Side-chain changes in a minibinder against an SgcJ/EcaC family oxidoreductase

This site asks a binder to cover aromatic and aliphatic side chains while accommodating the acidic groups and exposed backbone around them. The target is an SgcJ/EcaC family oxidoreductase from Rhodobacterales, and the binder is a helical protein of 92 residues. All structures and effects on binding here are computed predictions, not measurements.

Target sequence: MNRICRTALAAAVVLQAATPVLADTGEMEAAQARWEAAFAAGDGAAAAADVFTEDARLLPPGAPVVEGREAIAAYWQGGWDAGVKDLKLGLIAVDRPSDDTMIETGTWTVTVPTEDGSTMEVSGKALVIWKKEADGVWRMAQDMWNGDS

Starting binder: MRREEVLEEMARKAVEFVEKEFDEILALIAEKKLSKEDVKKKKKRLYKAGKSFIGMLDFIASLSNDDKFYDQIKYLIKKYKKKFEKILKEVE

Structure prediction before any mutation:
Amino acid sequence: MNRICRTALAAAVVLQAATPVLADTGEMEAAQARWEAAFAAGDGAAAAADVFTEDARLLPPGAPVVEGREAIAAYWQGGWDAGVKDLKLGLIAVDRPSDDTMIETGTWTVTVPTEDGSTMEVSGKALVIWKKEADGVWRMAQDMWNGDS
Amino acid sequence: MRREEVLEEMARKAVEFVEKEFDEILALIAEKKLSKEDVKKKKKRLYKAGKSFIGMLDFIASLSNDDKFYDQIKYLIKKYKKKFEKILKEVE
């Protein structure tokens, strides 16, 4: 009797501790939606100002670090000018080391144009550090990604 | 159908675009029918096209995991930076 009750109580405590992490995804999903919308708008200067911190860094595969809003604006504008579209973000996990920091482990897909006028989906994963700035807006401070294959 | 084949075609189209842009500007300069303001506008357009081209190629590379493709993109960037610098000297 008493051993079964204590075991069940310990299991309940462990389950409750895991629940708060899942409940925190709403802010991350809203921030992801803002980035998806900025991606769809295709304006590099606006995206760099609205969705990235002033001293943000991009860590793309196969290339040097992209630092600061001017360079970041040019980077994304280049991709949109090349026809990359349809960013869709997925969420694997979010960690909250503080009230103003979220660490995203996420997935992404984009489409690229093909020669025959159709599109191809490209997918990957990302590690993103988000900061809540003084205006209450979550912006990307560091964005590292690579493809799935 | 391969991802890198699609990405290579995107890079080829970016090269074609920037070459056409360079050729148009050079042809207009060779005709000597541009005002001082037109030359300034063409130089600004040339700078913008060059930065956009580099951004295009870096972004295209970021969609790949292939080191040989990264090397191809770096080579294209280096080649066209040199061509861009040469063209800027000719419009002076």

The binder's first helix lies along the target's Val112 to Val122 segment, and its second meets the target helix bearing Tyr75 and Ala82. Each candidate alters the parent, meaning the best binder so far.

Candidate 1 carries p.Asn65Ser, in the loop after the second helix, where the asparagine hydrogen-bonds to the backbone of target Gly147 and Ser149. It is predicted to bind far more weakly, so the starting design remains the parent. No reliable bound arrangement emerges. Serine may simply be too short to reach those backbone groups.

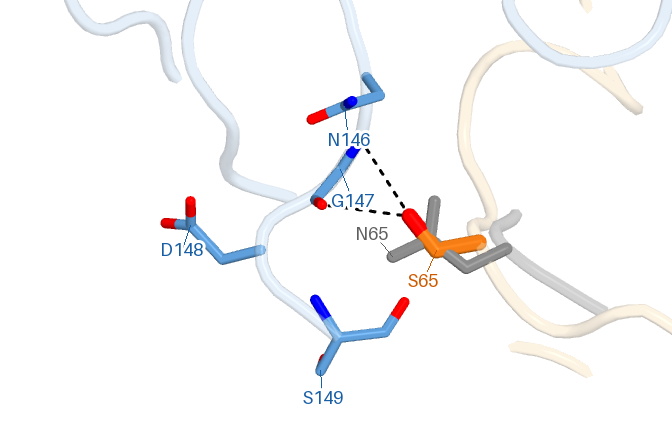
The p.Asn65Ser change near target Gly147 and Ser149, with the old side chain gray, the new one orange and target residues blue. Here and below, any dashes link polar atoms that lie close in one sampled model; the discussion ignores those that don't recur across predictions.

Candidate 2 combines p.Arg3Tyr + p.Glu9His + p.Met56Asn. In the first helix, Arg3 rests on target Met120 and Val122 and bonds to the Ser149 backbone, while Glu9 adjoins target Glu115. In the second, Met56 covers target Gly78, Asp81 and Ala82. Predicted binding is much weaker, and the parent stays. The binder's placement is uncertain; losing arginine's reach or methionine's nonpolar cover could matter, but the changes cannot be separated.

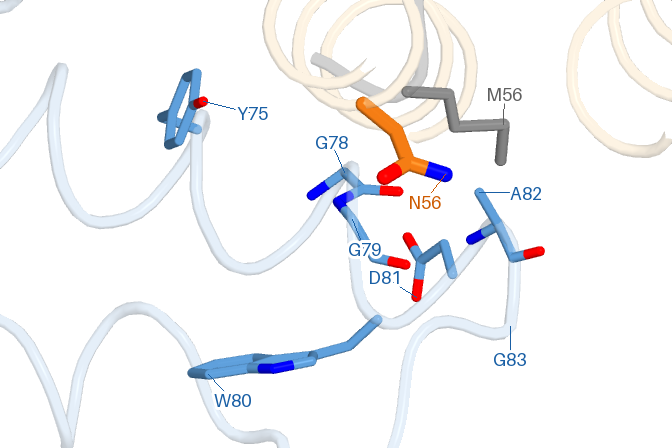
The p.Met56Asn change, overlaid on the parent's pose, with target Gly78, Asp81 and Ala82.

Candidate 3 brings p.Met10Phe + p.Phe59Val + p.Ser62Leu. Met10, in the first helix, touches target Ala82, Val112 and Pro113. In the second, Phe59 nestles among target Phe39, Tyr75, Trp76, Gly79 and Val84, and Ser62 meets target Pro61 and Trp145 while hydrogen-bonding to Tyr75. The trio is predicted to bind far more weakly and is dropped. Without a trustworthy complex, I can only suspect an underfilled aromatic pocket, a lost hydrogen bond or crowding.

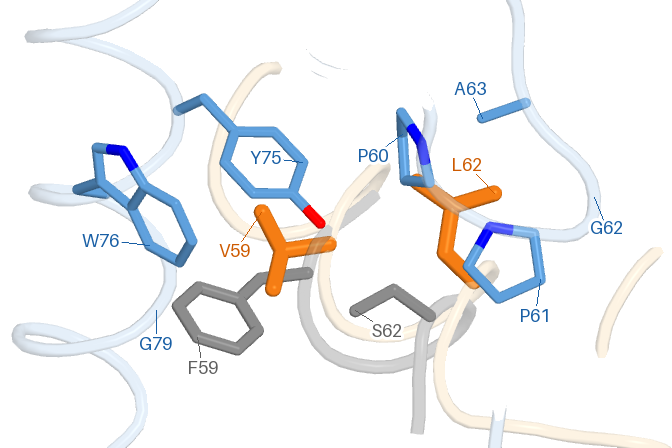
The p.Phe59Val + p.Ser62Leu changes, overlaid on the parent's pose, with target Pro61, Tyr75 and Trp76.

Candidate 4 has p.Glu9Asp + p.Ser62Arg + p.Leu63Trp. Binder Glu9 neighbors target Glu115, Ser62 bonds to target Tyr75, and Leu63, late in the second helix, leans on target Trp108 and Val122. The parent holds, as this variant is predicted to bind much more weakly. It finds no convincing position, perhaps because arginine and tryptophan need more room than the site offers.

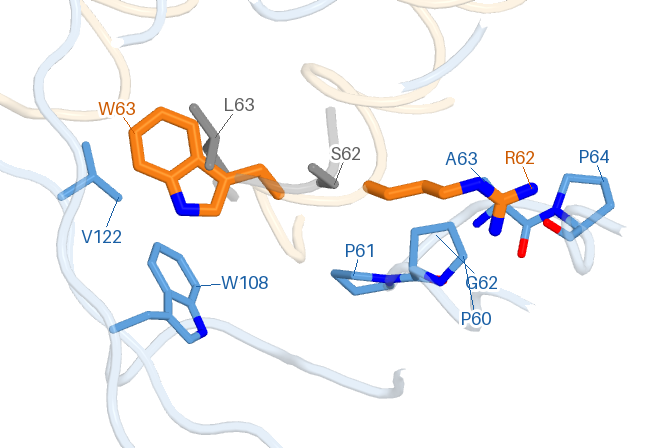
The p.Ser62Arg + p.Leu63Trp changes, overlaid on the parent's pose, with target Pro61, Trp108 and Val122.

Candidate 5 joins p.Arg3Ile + p.Met56Ser + p.Ser62Asp. These replace the binder residues facing target Met120 and Val122, Gly78 and Ala82, and Pro61 and Tyr75, respectively. Binding is predicted to be far weaker, and none is kept. The new contacts cannot be read reliably. Plausibly, serine uncovers the target helix, or aspartate pays for burying a charge.

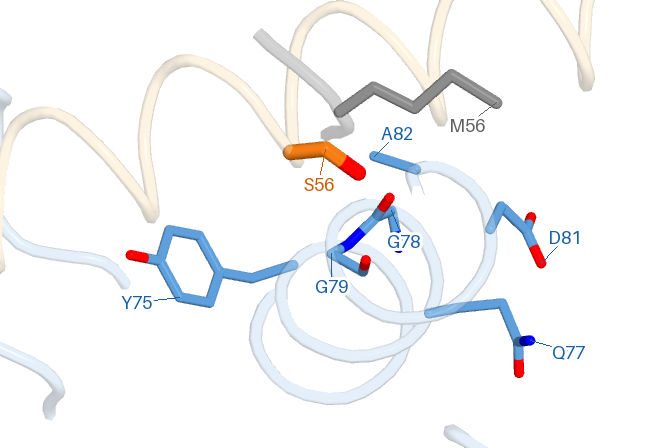
The p.Met56Ser change, overlaid on the parent's pose, with target Gly78, Asp81 and Ala82.

Candidate 6 takes p.Glu9Asp alone, shortening the acid that lies against target Glu115. Predicted binding is about the same, and the parent stands. Aspartate preserves both the contact and the pairing of like charges. This suggests that candidate 4 suffers mainly from one or both of its other changes.

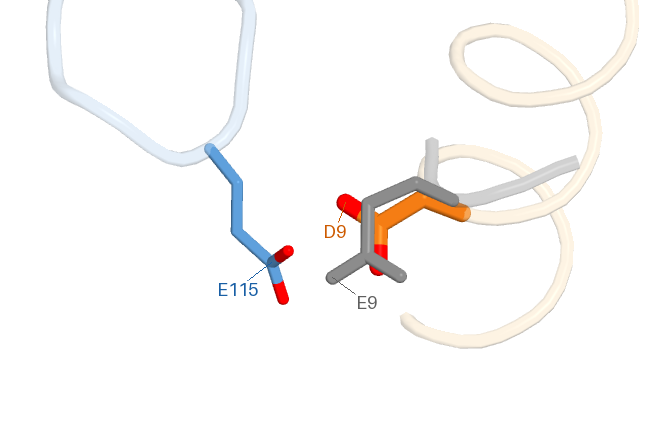
The p.Glu9Asp change beside target Glu115.

Candidate 7 introduces p.Gly55Ser in the second helix, where glycine only grazes target Ala74, Tyr75, Gly78 and Gly79. It is predicted to bind far more tightly and becomes the parent. The serine hydrogen-bonds to the backbone of target Ala74. A small hydroxyl seems well suited to bridging the narrow gap between these helices, and replacing glycine may also steady the binder's helix.

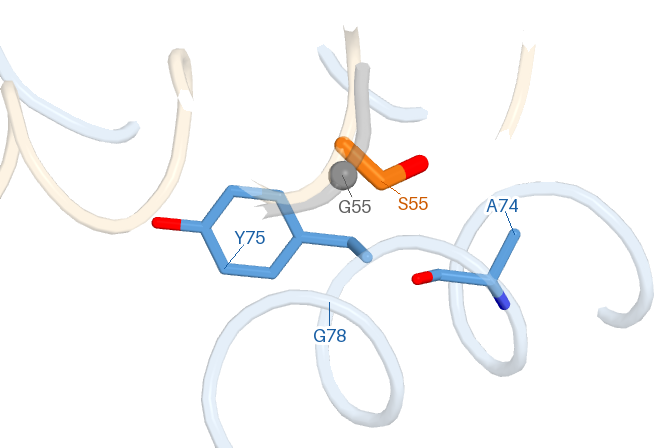
The p.Gly55Ser change with target Ala74, Tyr75 and Gly78.

Candidate 8 carries p.Lys81Leu in the third helix, where lysine has no lasting contact with the target. The prediction is much weaker binding, so lysine stays. Leucine makes no lasting contact either, although binder Phe59 loses touch with target Phe39. The contacts do not really explain so large an effect.

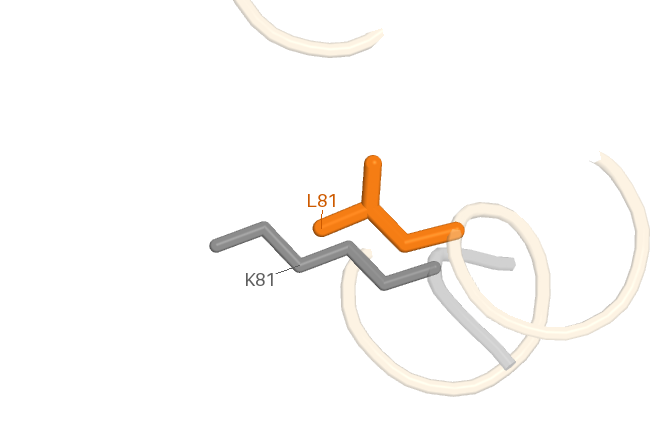
The p.Lys81Leu change, with no target residue near enough to draw.

Candidate 9 makes p.Leu57Met, at a second-helix position that does not consistently touch the target. It is predicted to bind far more weakly and is set aside. Methionine also stays off the target, while binder Asn65 loses its bond to the backbone of target Ser149. Altered packing within the binder might shift that loop, but this is conjecture.

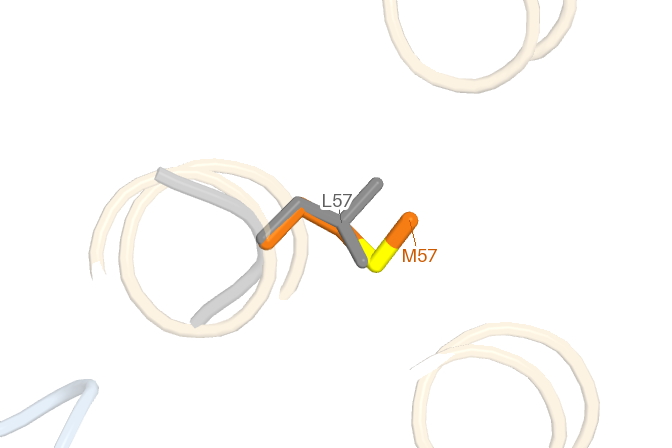
The p.Leu57Met change, with no target residue within drawing distance.

Candidate 10 combines p.Met10Leu + p.Ala61Leu + p.Leu63Ala. Binder Met10 spans target Ala82, Val112 and Pro113, Ala61 brushes target Pro61 from the second helix, and Leu63 covers target Trp108 and Val122. Much weaker binding is predicted, leaving the parent in place. The complex is poorly defined. Alanine could leave a hydrophobic gap, and either new leucine could fit badly.

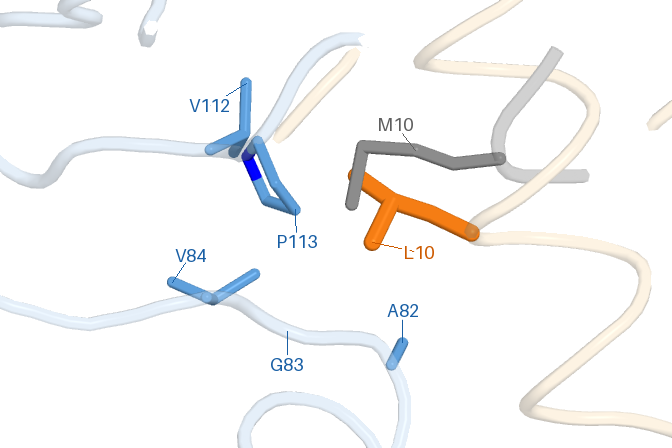
The p.Met10Leu change with target Ala82, Val112 and Pro113.

Candidate 11 has p.Ser52Lys in the second helix, where the parent's serine scarcely reaches target Asp81. Predicted binding hardly moves, and the change is not adopted. Lysine does lie against that aspartate and form a salt bridge. The costs of shedding water and ordering a flexible chain may cancel the attraction.

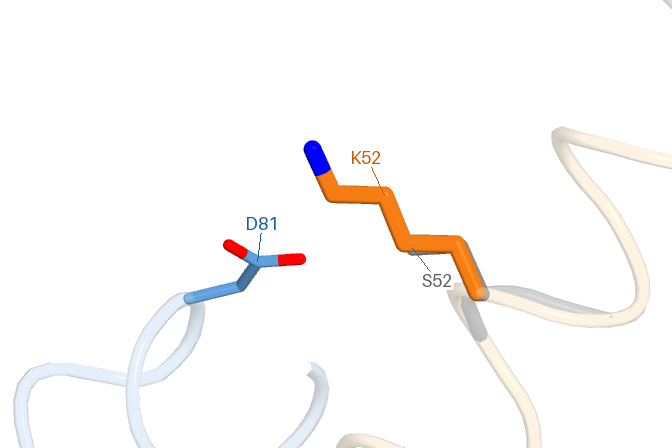
The p.Ser52Lys change beside target Asp81.

Candidate 12 brings p.Arg3Lys + p.Glu9Ser + p.Ser52Lys. In the parent, Arg3 meets target Val122 and the Ser149 backbone, Glu9 abuts target Glu115, and Ser52 skims target Asp81. This set is predicted to bind more tightly, and all three changes pass into the new parent. Lys3 keeps arginine's contacts and adds target Met120, Ser9 hydrogen-bonds to target Glu115, and Lys52 rests on target Asp81. Binder Asp58 and Phe59 lose their packing against target Tyr75 and Phe39, respectively. Trading charge repulsion for a hydrogen bond is an appealing explanation, but only p.Ser52Lys has been isolated, and it is neutral alone.

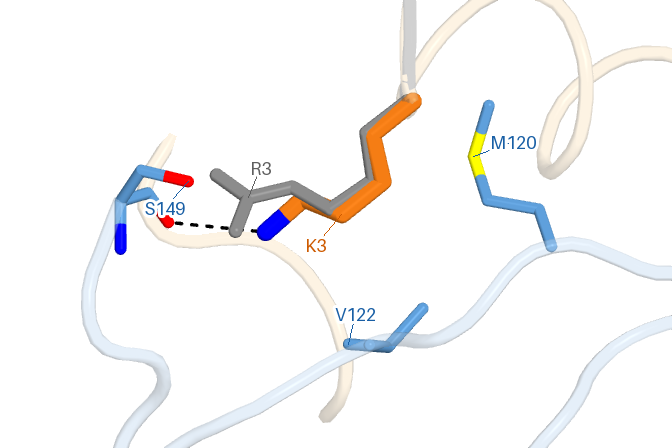
The p.Arg3Lys change with target Met120, Val122 and Ser149.

Candidate 13 joins p.Lys3Met + p.Ser9Glu + p.Phe59Tyr. Binder Lys3 and Ser9 bond to target Ser149 and Glu115, and Phe59 sits among target Tyr75, Trp76, Gly79 and Val84. The variant is predicted to bind far more weakly and is discarded. No dependable pose results, and each change is suspect: methionine lacks lysine's hydrogen-bond donor, glutamate restores the like charge, and tyrosine may push a hydroxyl into a nonpolar pocket.

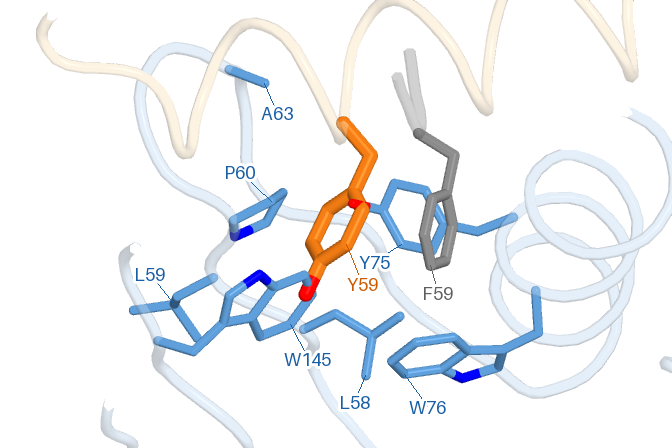
The p.Phe59Tyr change, overlaid on the parent's pose, with target Tyr75, Trp76 and Trp145.

Candidate 14 carries p.Met10Gln + p.Asp58Gly + p.Ser62Thr. Binder Met10 contacts target Ala82, Val112 and Pro113, Asp58 grazes target Tyr75, and Ser62 bonds to that tyrosine beside target Pro61. Predicted binding weakens greatly, so the parent remains. Gln10 leaves target Ala82 but bonds to the Pro113 backbone, Gly58 makes no stable contact, and Thr62 keeps the hydrogen bond while touching target Pro60, Pro61 and Tyr75. Binder Val6 and Leu7 also gain target Val112, and Phe59 gains target Gly78. These contacts do not explain the decline; glycine may destabilize the second helix, or glutamine may be costly to bury.

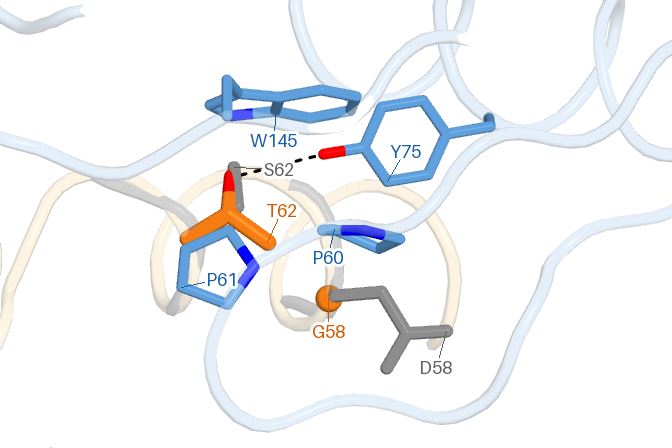
The p.Asp58Gly + p.Ser62Thr changes with target Pro60, Pro61, Tyr75 and Trp145.

Candidate 15 makes p.Arg12Gly in the first helix, where arginine forms a salt bridge with target Glu115. It is predicted to bind about as tightly as the parent, which is retained. Glycine has no persistent target contact, so the bridge apparently contributes little.

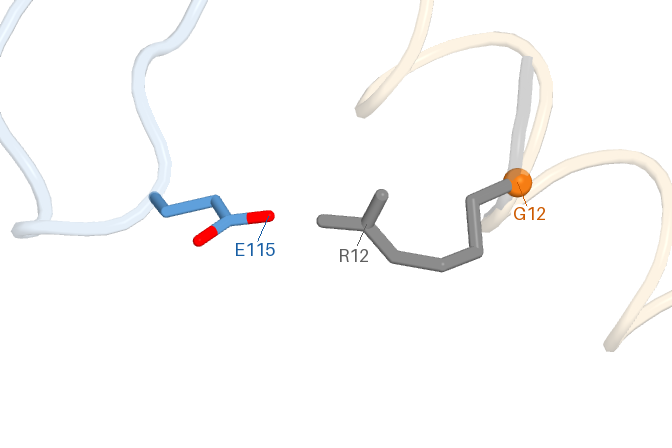
The p.Arg12Gly change near target Glu115.

The best design overall is candidate 12, carrying p.Arg3Lys + p.Glu9Ser + p.Ser52Lys + p.Gly55Ser. It is predicted to bind far more tightly than the start, with a confidently modelled interface.

Final binder: MRKEEVLESMARKAVEFVEKEFDEILALIAEKKLSKEDVKKKKKRLYKAGKKFISMLDFIASLSNDDKFYDQIKYLIKKYKKKFEKILKEVE

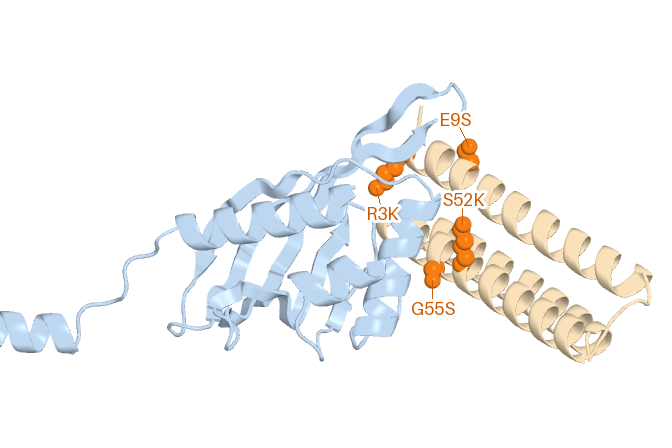
The final complex, with the target pale blue, the binder pale orange and side chains that differ from the start as orange spheres.

The predictions most clearly favor compact polar side chains that reach the target's backbone: binder Ser55 against target Ala74, and binder Asn65 against target Gly147 and Ser149. They also favor keeping the hydrophobic face of binder Met10, Met56, Phe59 and Leu63, with a small hydroxyl at position 62 for target Tyr75, though that evidence comes from combined changes. The same caution applies to lysine at binder position 3 and a neutral hydrogen-bond donor at 9. Salt bridges from positions 12 and 52 appear optional. The predictions argue against shortening Asn65, against reshaping several interface side chains sharply at once, and against assuming that binder residues off the interface, such as Leu57 and Lys81, are free to change.